Biochemist: The target is a DUF4369 domain-containing protein from Odoribacter, or possibly one domain of it, and the design is an 80-residue minibinder.

Target: MKSFGLRIGLFIFFLNACSPNEIRIGGECRGLVGDTVVLYGLSAENGDTLLLAVQRVEKGIIDLRTDELQLPAKVGLGIGGKKIFFIVDSKEIVCLGKEEQDSSKIRIESGELEREYQVVYRILNQKYEMPAQKLQEKIQVLEGRQEKTESERKALEELYRNLDRCKRYKKEYIKKTIQANPTHELSLFLLWDELGDEVECQDSLFREMKIMNKKSNIYRLLAQKLL

Starting binder: MDIDEMSIAEVAAMIEEVFEEMLNRVNDEEDKELVRDVREDYKKYAKFKDGGGGSPISQLRFILRNLIILFEDMLEMQRE

How does it sit?

Structural biologist: All structures and binding effects here are predictions from modelled interfaces, not measurements. The binder's second and third helices lie against a mostly helical site. Binder L34, V38, F62 and L70 cover a strip including target V120 and I123, while binder D31, D37, D41 and D73 pair with target K127, R122 and K176.

Biochemist: What does the first round, D31E/G54D, do?

Structural biologist: Binder D31 pairs with target K127, and the backbone of loop residue G54 hydrogen-bonds to target E112. Predicted binding is much weaker. E31 keeps the salt bridge, but D54 has no steady contact. The loop may need glycine's flexibility, or acidic E112 may repel the aspartate.

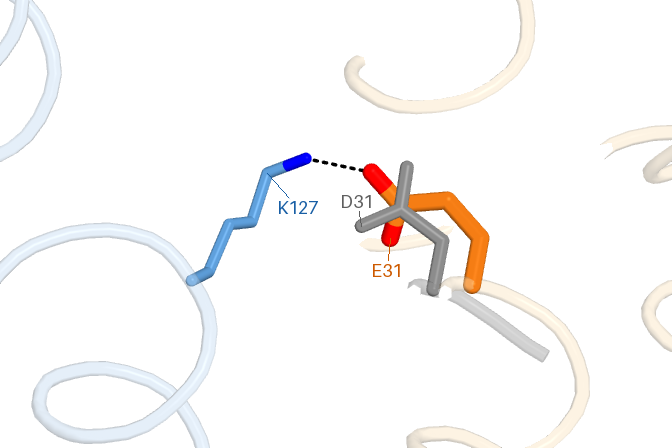
Binder edit D31E beside target K127, with the old side chain gray, the new one orange and target residues blue. Throughout, dashed lines are the polar contacts of just the one model drawn; some don't hold up in repeat predictions, and the text doesn't count them.

Biochemist: And F48N/S55N/Q59K?

Structural biologist: Binder F48 rests on target R115, S55 grazes E112, and Q59 hydrogen-bonds to E112 and lies against E116. The result is a predicted loss. K59 gains a salt bridge to E112, but N48 hardly reaches R115 and N55 loses touch. An exposed ion pair may not repay the lost packing.

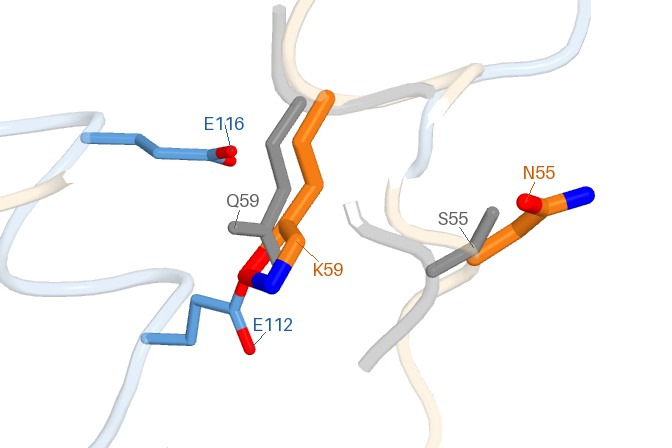
Binder edits Q59K and S55N near target E112 and E116.

Biochemist: What about L34Y/M77N?

Structural biologist: Binder L34 nestles among target R122, I123, Q126 and K127, while M77 lies on K127 and Y169. Predicted binding is far weaker, with no reliable placement of the binder. Tyrosine may crowd its site and asparagine may be too short and polar, but there are no dependable contacts to check.

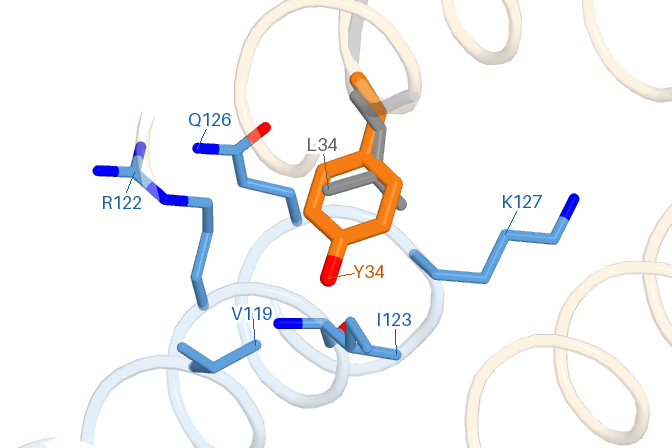
Binder edit L34Y, laid onto the earlier pose, with target V119, R122, I123, Q126 and K127.

Biochemist: How does Y45R/M77Y fare?

Structural biologist: Binder Y45 hydrogen-bonds to target E116, and M77 spans K127 and Y169. This brings a large predicted loss. R45 pairs with E112 and E116, but Y77 retains only Y169, and binder D37 and G54 lose their bonds to R122 and E112. The bulky replacements may shift the fit.

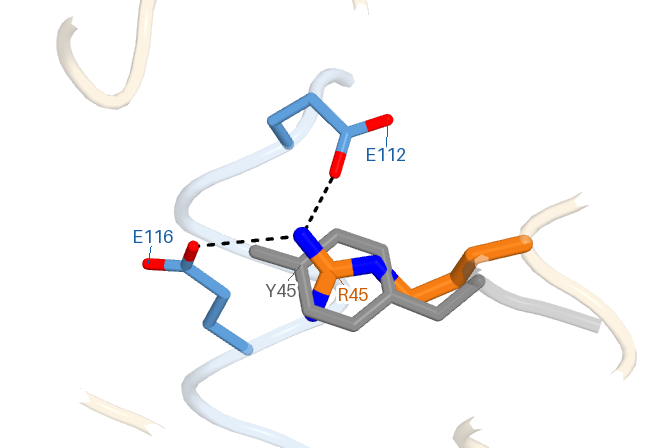
Binder edit Y45R with target E112 and E116.

Biochemist: Next is K49E/N66L.

Structural biologist: Binder K49 has no steady contact, and N66 only brushes target V120, Y173, T177 and N181. Predicted binding is stronger, and this becomes the baseline. E49 stays clear of the target, while L66 settles against V119, V120, I123 and Y173, with a backbone hydrogen bond to Y173. Filling that hydrophobic patch is the likely reason, though neither edit appears alone.

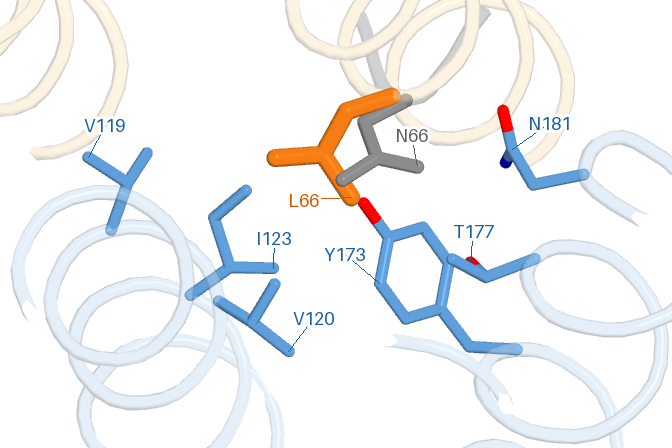
Binder edit N66L among target V119, V120, I123, Y173, T177 and N181.

Biochemist: On that baseline, what does D37N/Y45Q/I57L give?

Structural biologist: Binder D37 pairs with target R122 and hydrogen-bonds to Q126, Y45 now rests on R115, and I57 has no lasting contact. Predicted binding is essentially unchanged, so the baseline stays. N37 gives up the salt bridge but keeps Q126, Q45 adds a hydrogen bond to R115's backbone, and L57 remains uninvolved. The trades may cancel.

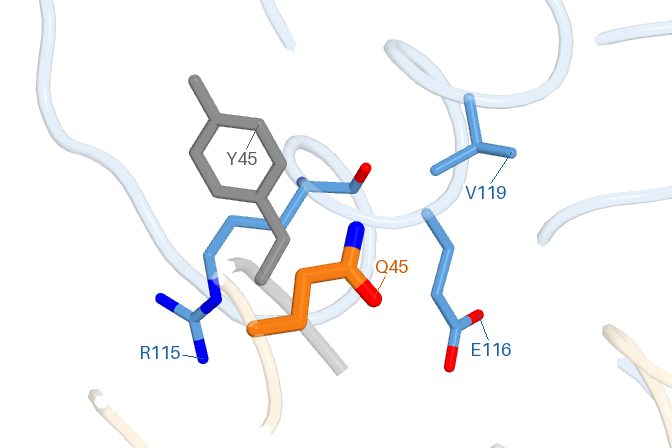
Binder edit Y45Q near target R115, E116 and V119.

Biochemist: And S55K/M74L?

Structural biologist: Binder S55 has no steady partner, and M74 just reaches target K127. Here predicted binding is weaker. K55 pairs with E112 and L74 packs against K127, yet binder D31, F62 and D73 lose contacts with K127, E116 and Y128. Those losses may outweigh the additions.

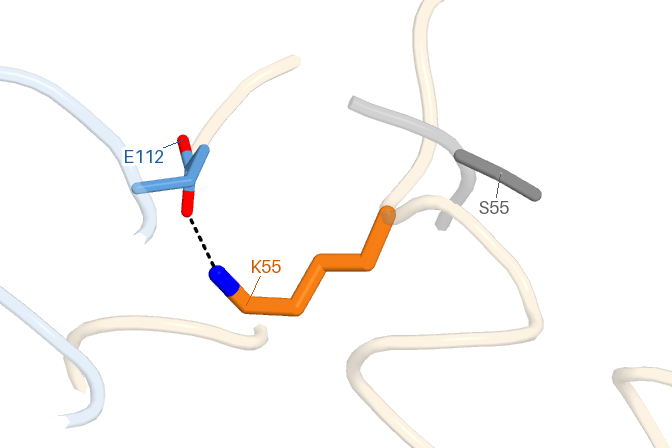
Binder edit S55K beside target E112, with the old binder laid onto the new pose.

Biochemist: What happens with L34K/Q59N/L66H?

Structural biologist: Binder L34 and L66 flank target I123, and Q59 lies on E112 and E116. The predicted loss is large, and the binder's position becomes uncertain. Plausibly, lysine is unwelcome between basic R122 and K127, and histidine suits the hydrophobic patch poorly.

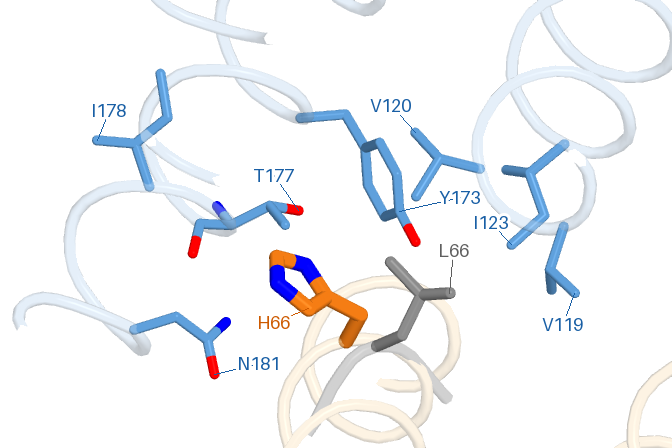
Binder edit L66H, laid onto the earlier pose, with target V119, V120, I123, Y173, T177, I178 and N181.

Biochemist: How about D37E/R65E/D73A?

Structural biologist: Binder D37 engages target R122 and Q126, R65 hydrogen-bonds to A180's backbone, and D73 to Y128. Predicted binding comes out weaker. E37 preserves its contacts, but E65 and A73 cannot make the old hydrogen bonds, which is the likelier cost.

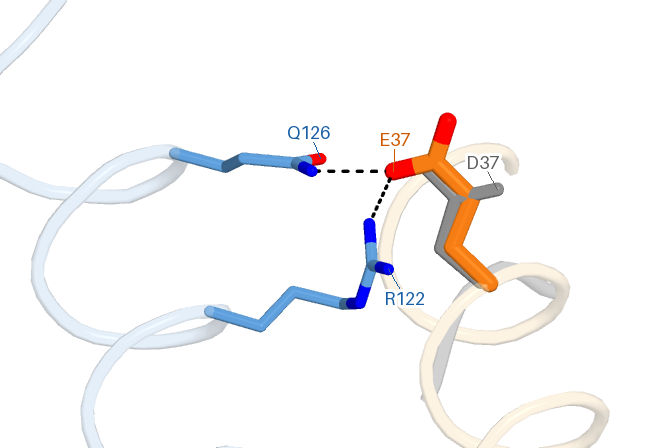
Binder edit D37E with target R122 and Q126.

Biochemist: And I63T/L66D/E76K?

Structural biologist: Binder I63 grazes target V119, L66 fills the hydrophobic patch, and E76 has no steady contact. That gives a predicted loss. K76 reaches Y169 and pairs with E172, but T63 loses touch and D66 keeps only Y173. A carboxylate is probably a poor cover for valine and isoleucine.

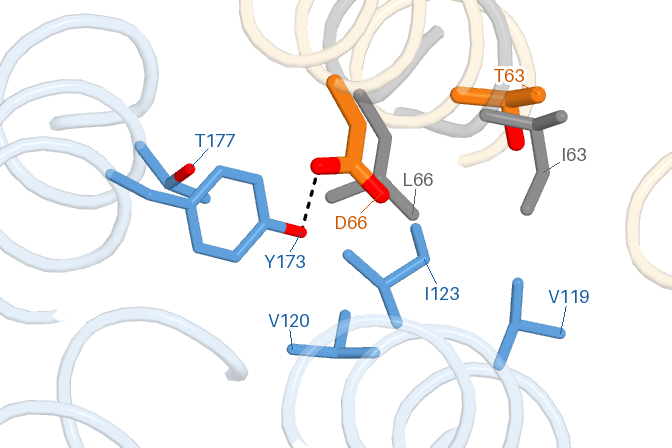
Binder edits L66D and I63T with target V119, V120, I123, Y173 and T177.

Biochemist: What does D41V/L70V/M77Q do?

Structural biologist: Binder D41 pairs with target R122, L70 covers I123 and Y173, and M77 lies on K127 and Y169. Predicted binding is much weaker. Q77 hydrogen-bonds to K127, but V41 forfeits the salt bridge and V70 no longer reaches Y173. Valine's low helix propensity may add to the cost.

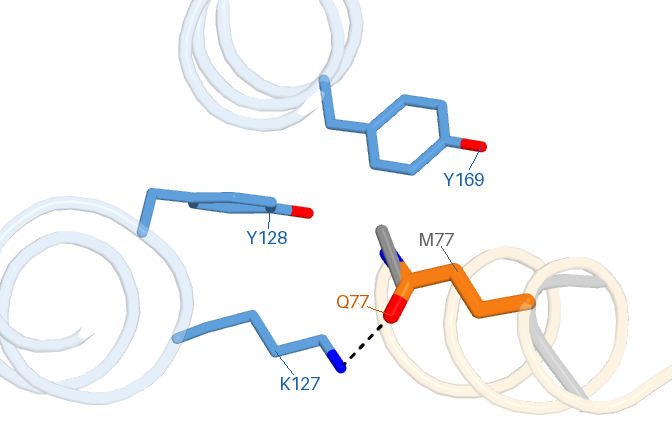
Binder edit M77Q near target K127, Y128 and Y169.

Biochemist: Then D37N/E49F/Q59A?

Structural biologist: Binder D37 engages target R122 and Q126, E49 has no steady partner, and Q59 lies on E112 and E116. A predicted gain makes this the new baseline. N37 loses the salt bridge, F49 has no steady contact, and A59 keeps both neighbors. These contacts don't explain the gain, though shedding negative charge near the target's glutamates might help.

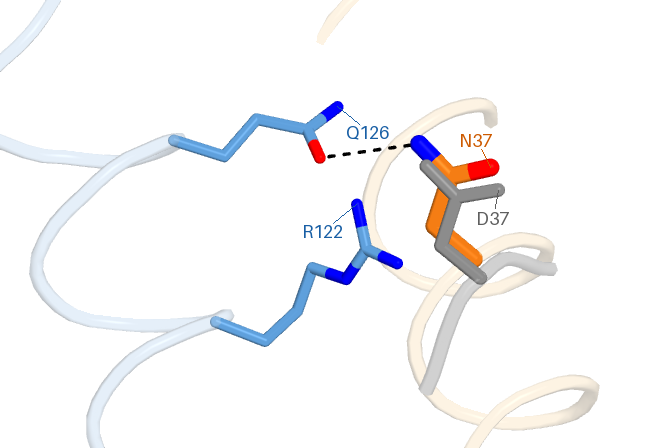
Binder edit D37N beside target R122 and Q126.

Biochemist: From there, what about D41E/K47A/S55K?

Structural biologist: Binder D41 pairs with target R122, K47 has no lasting contact, and S55 brushes E112. Predicted binding holds about level, and the baseline stands. E41 keeps the bridge and adds packing on Q118 and V119, while A47 and K55 have no steady partners. Binder M77 slips off K127 and A59 off E112, perhaps offsetting the additions.

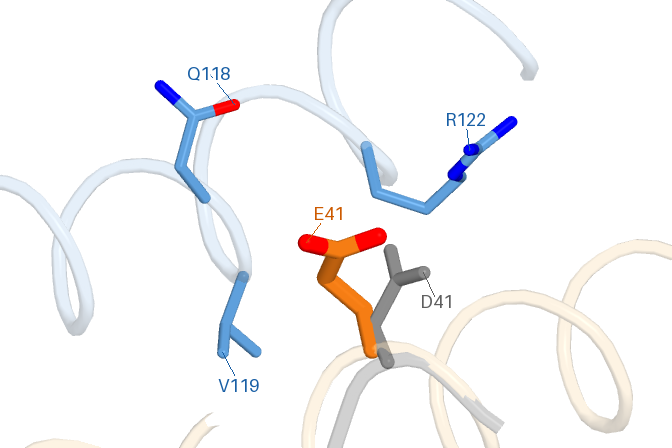
Binder edit D41E with target Q118, V119 and R122.

Biochemist: And A59V/F62Y/L66Q?

Structural biologist: Binder A59 touches target E112 and E116, F62 sits among V120, T177, N181, H184 and L186, and L66 covers V120, I123, Y173 and T177. There is a large predicted loss. V59 leaves E112, Y62 leaves T177, and Q66 hydrogen-bonds to Y173 and T177 but gives up I123. Polar groups probably serve this central patch less well than nonpolar packing.

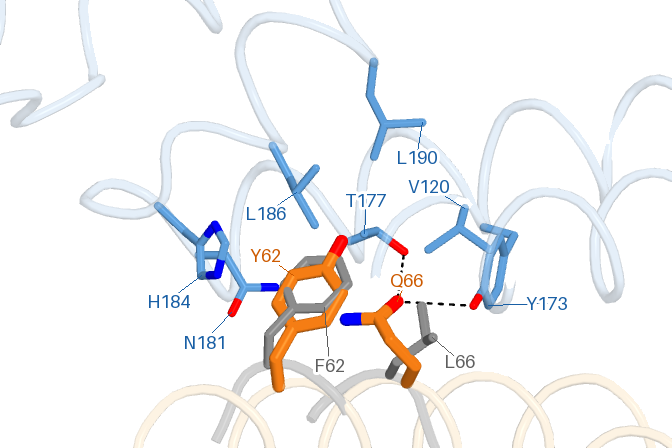
Binder edits F62Y and L66Q with target V120, Y173, T177, N181, H184, L186 and L190.

Biochemist: What comes of L34Q/F62T/L66F?

Structural biologist: Binder L34 lies on target R122, Q126 and K127, while F62 and L66 share V120 and T177. Predicted binding is far weaker, with no trustworthy pose. Glutamine and threonine sacrifice nonpolar surface, and phenylalanine may be too bulky at 66, but their effects can't be separated.

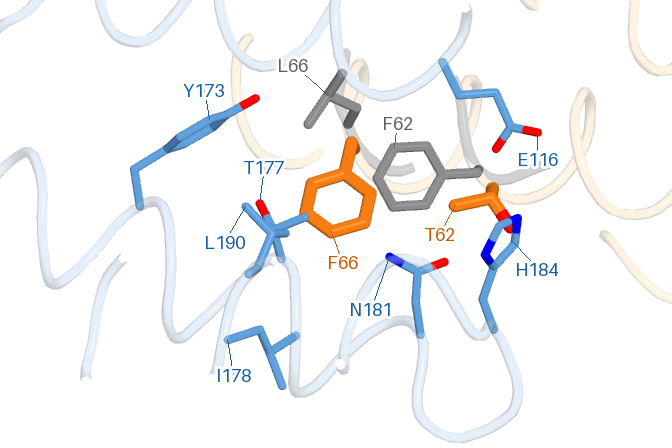
Binder edits L66F and F62T, laid onto the earlier pose, with target E116, Y173, T177, I178, N181, H184 and L190.

Biochemist: And D41E/Y45Q/S58D?

Structural biologist: Binder D41 pairs with target R122, Y45 rests on R115 and V119, and S58 skims H184. Predicted binding is stronger, so all three carry forward. E41 keeps its bridge and packs on V119 and R122, Q45 hydrogen-bonds to R115 and reaches Q118, and D58 makes a backbone hydrogen bond with H184. Broader contact probably helps, though D41E and Y45Q each appeared earlier in neutral rounds.

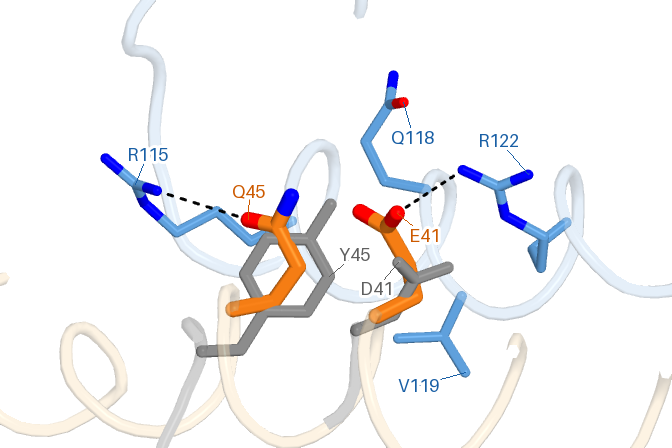
Binder edits Y45Q and D41E with target R115, Q118, V119 and R122.

Biochemist: Which design is best overall?

Structural biologist: That one, carrying D37N/D41E/Y45Q/K49F/S58D/Q59A/N66L. Its predicted binding is much stronger than the start's, and its interface is confidently modelled. Binder F49 now rests on target E112, R115 and E116.

Final binder: MDIDEMSIAEVAAMIEEVFEEMLNRVNDEEDKELVRNVREEYKKQAKFFDGGGGSPIDALRFILRLLIILFEDMLEMQRE

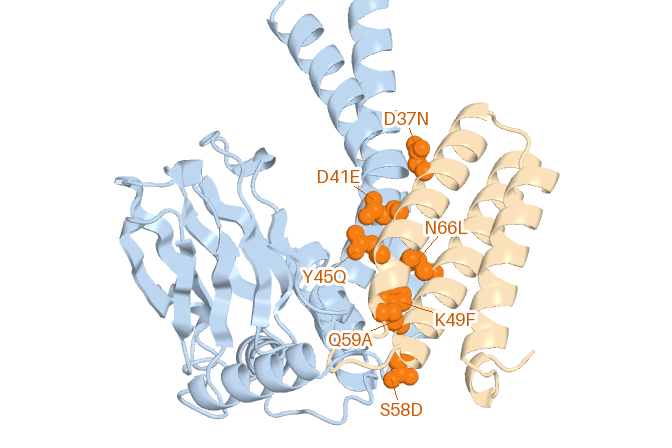
The final complex, with the target pale blue, the binder pale orange and side chains that differ from the start as orange spheres.

Biochemist: So what does this target want?

Structural biologist: The predictions favor a nonpolar center, with binder F62, L66 and L70 covering target V120, I123, Y173, T177 and L186. Toward one end, they favor L34 against Q126 and K127, and M77 on Y169. Around the rim, they favor acids at binder 31, 41 and 73 facing target K127, R122 and K176, amides at 37 and 45 for Q126 and R115, and R65 near A180 and N181. Phenylalanines at 48 and 49 and a small residue at 59 suit the region around target R115 and E116.

Every round replacing L34, G54, F62, L66 or M77 brings a predicted loss, as does every round adding a salt bridge to target E112. Because the edits come in groups, individual blame is uncertain, but the predictions argue against trading central packing for polar contacts.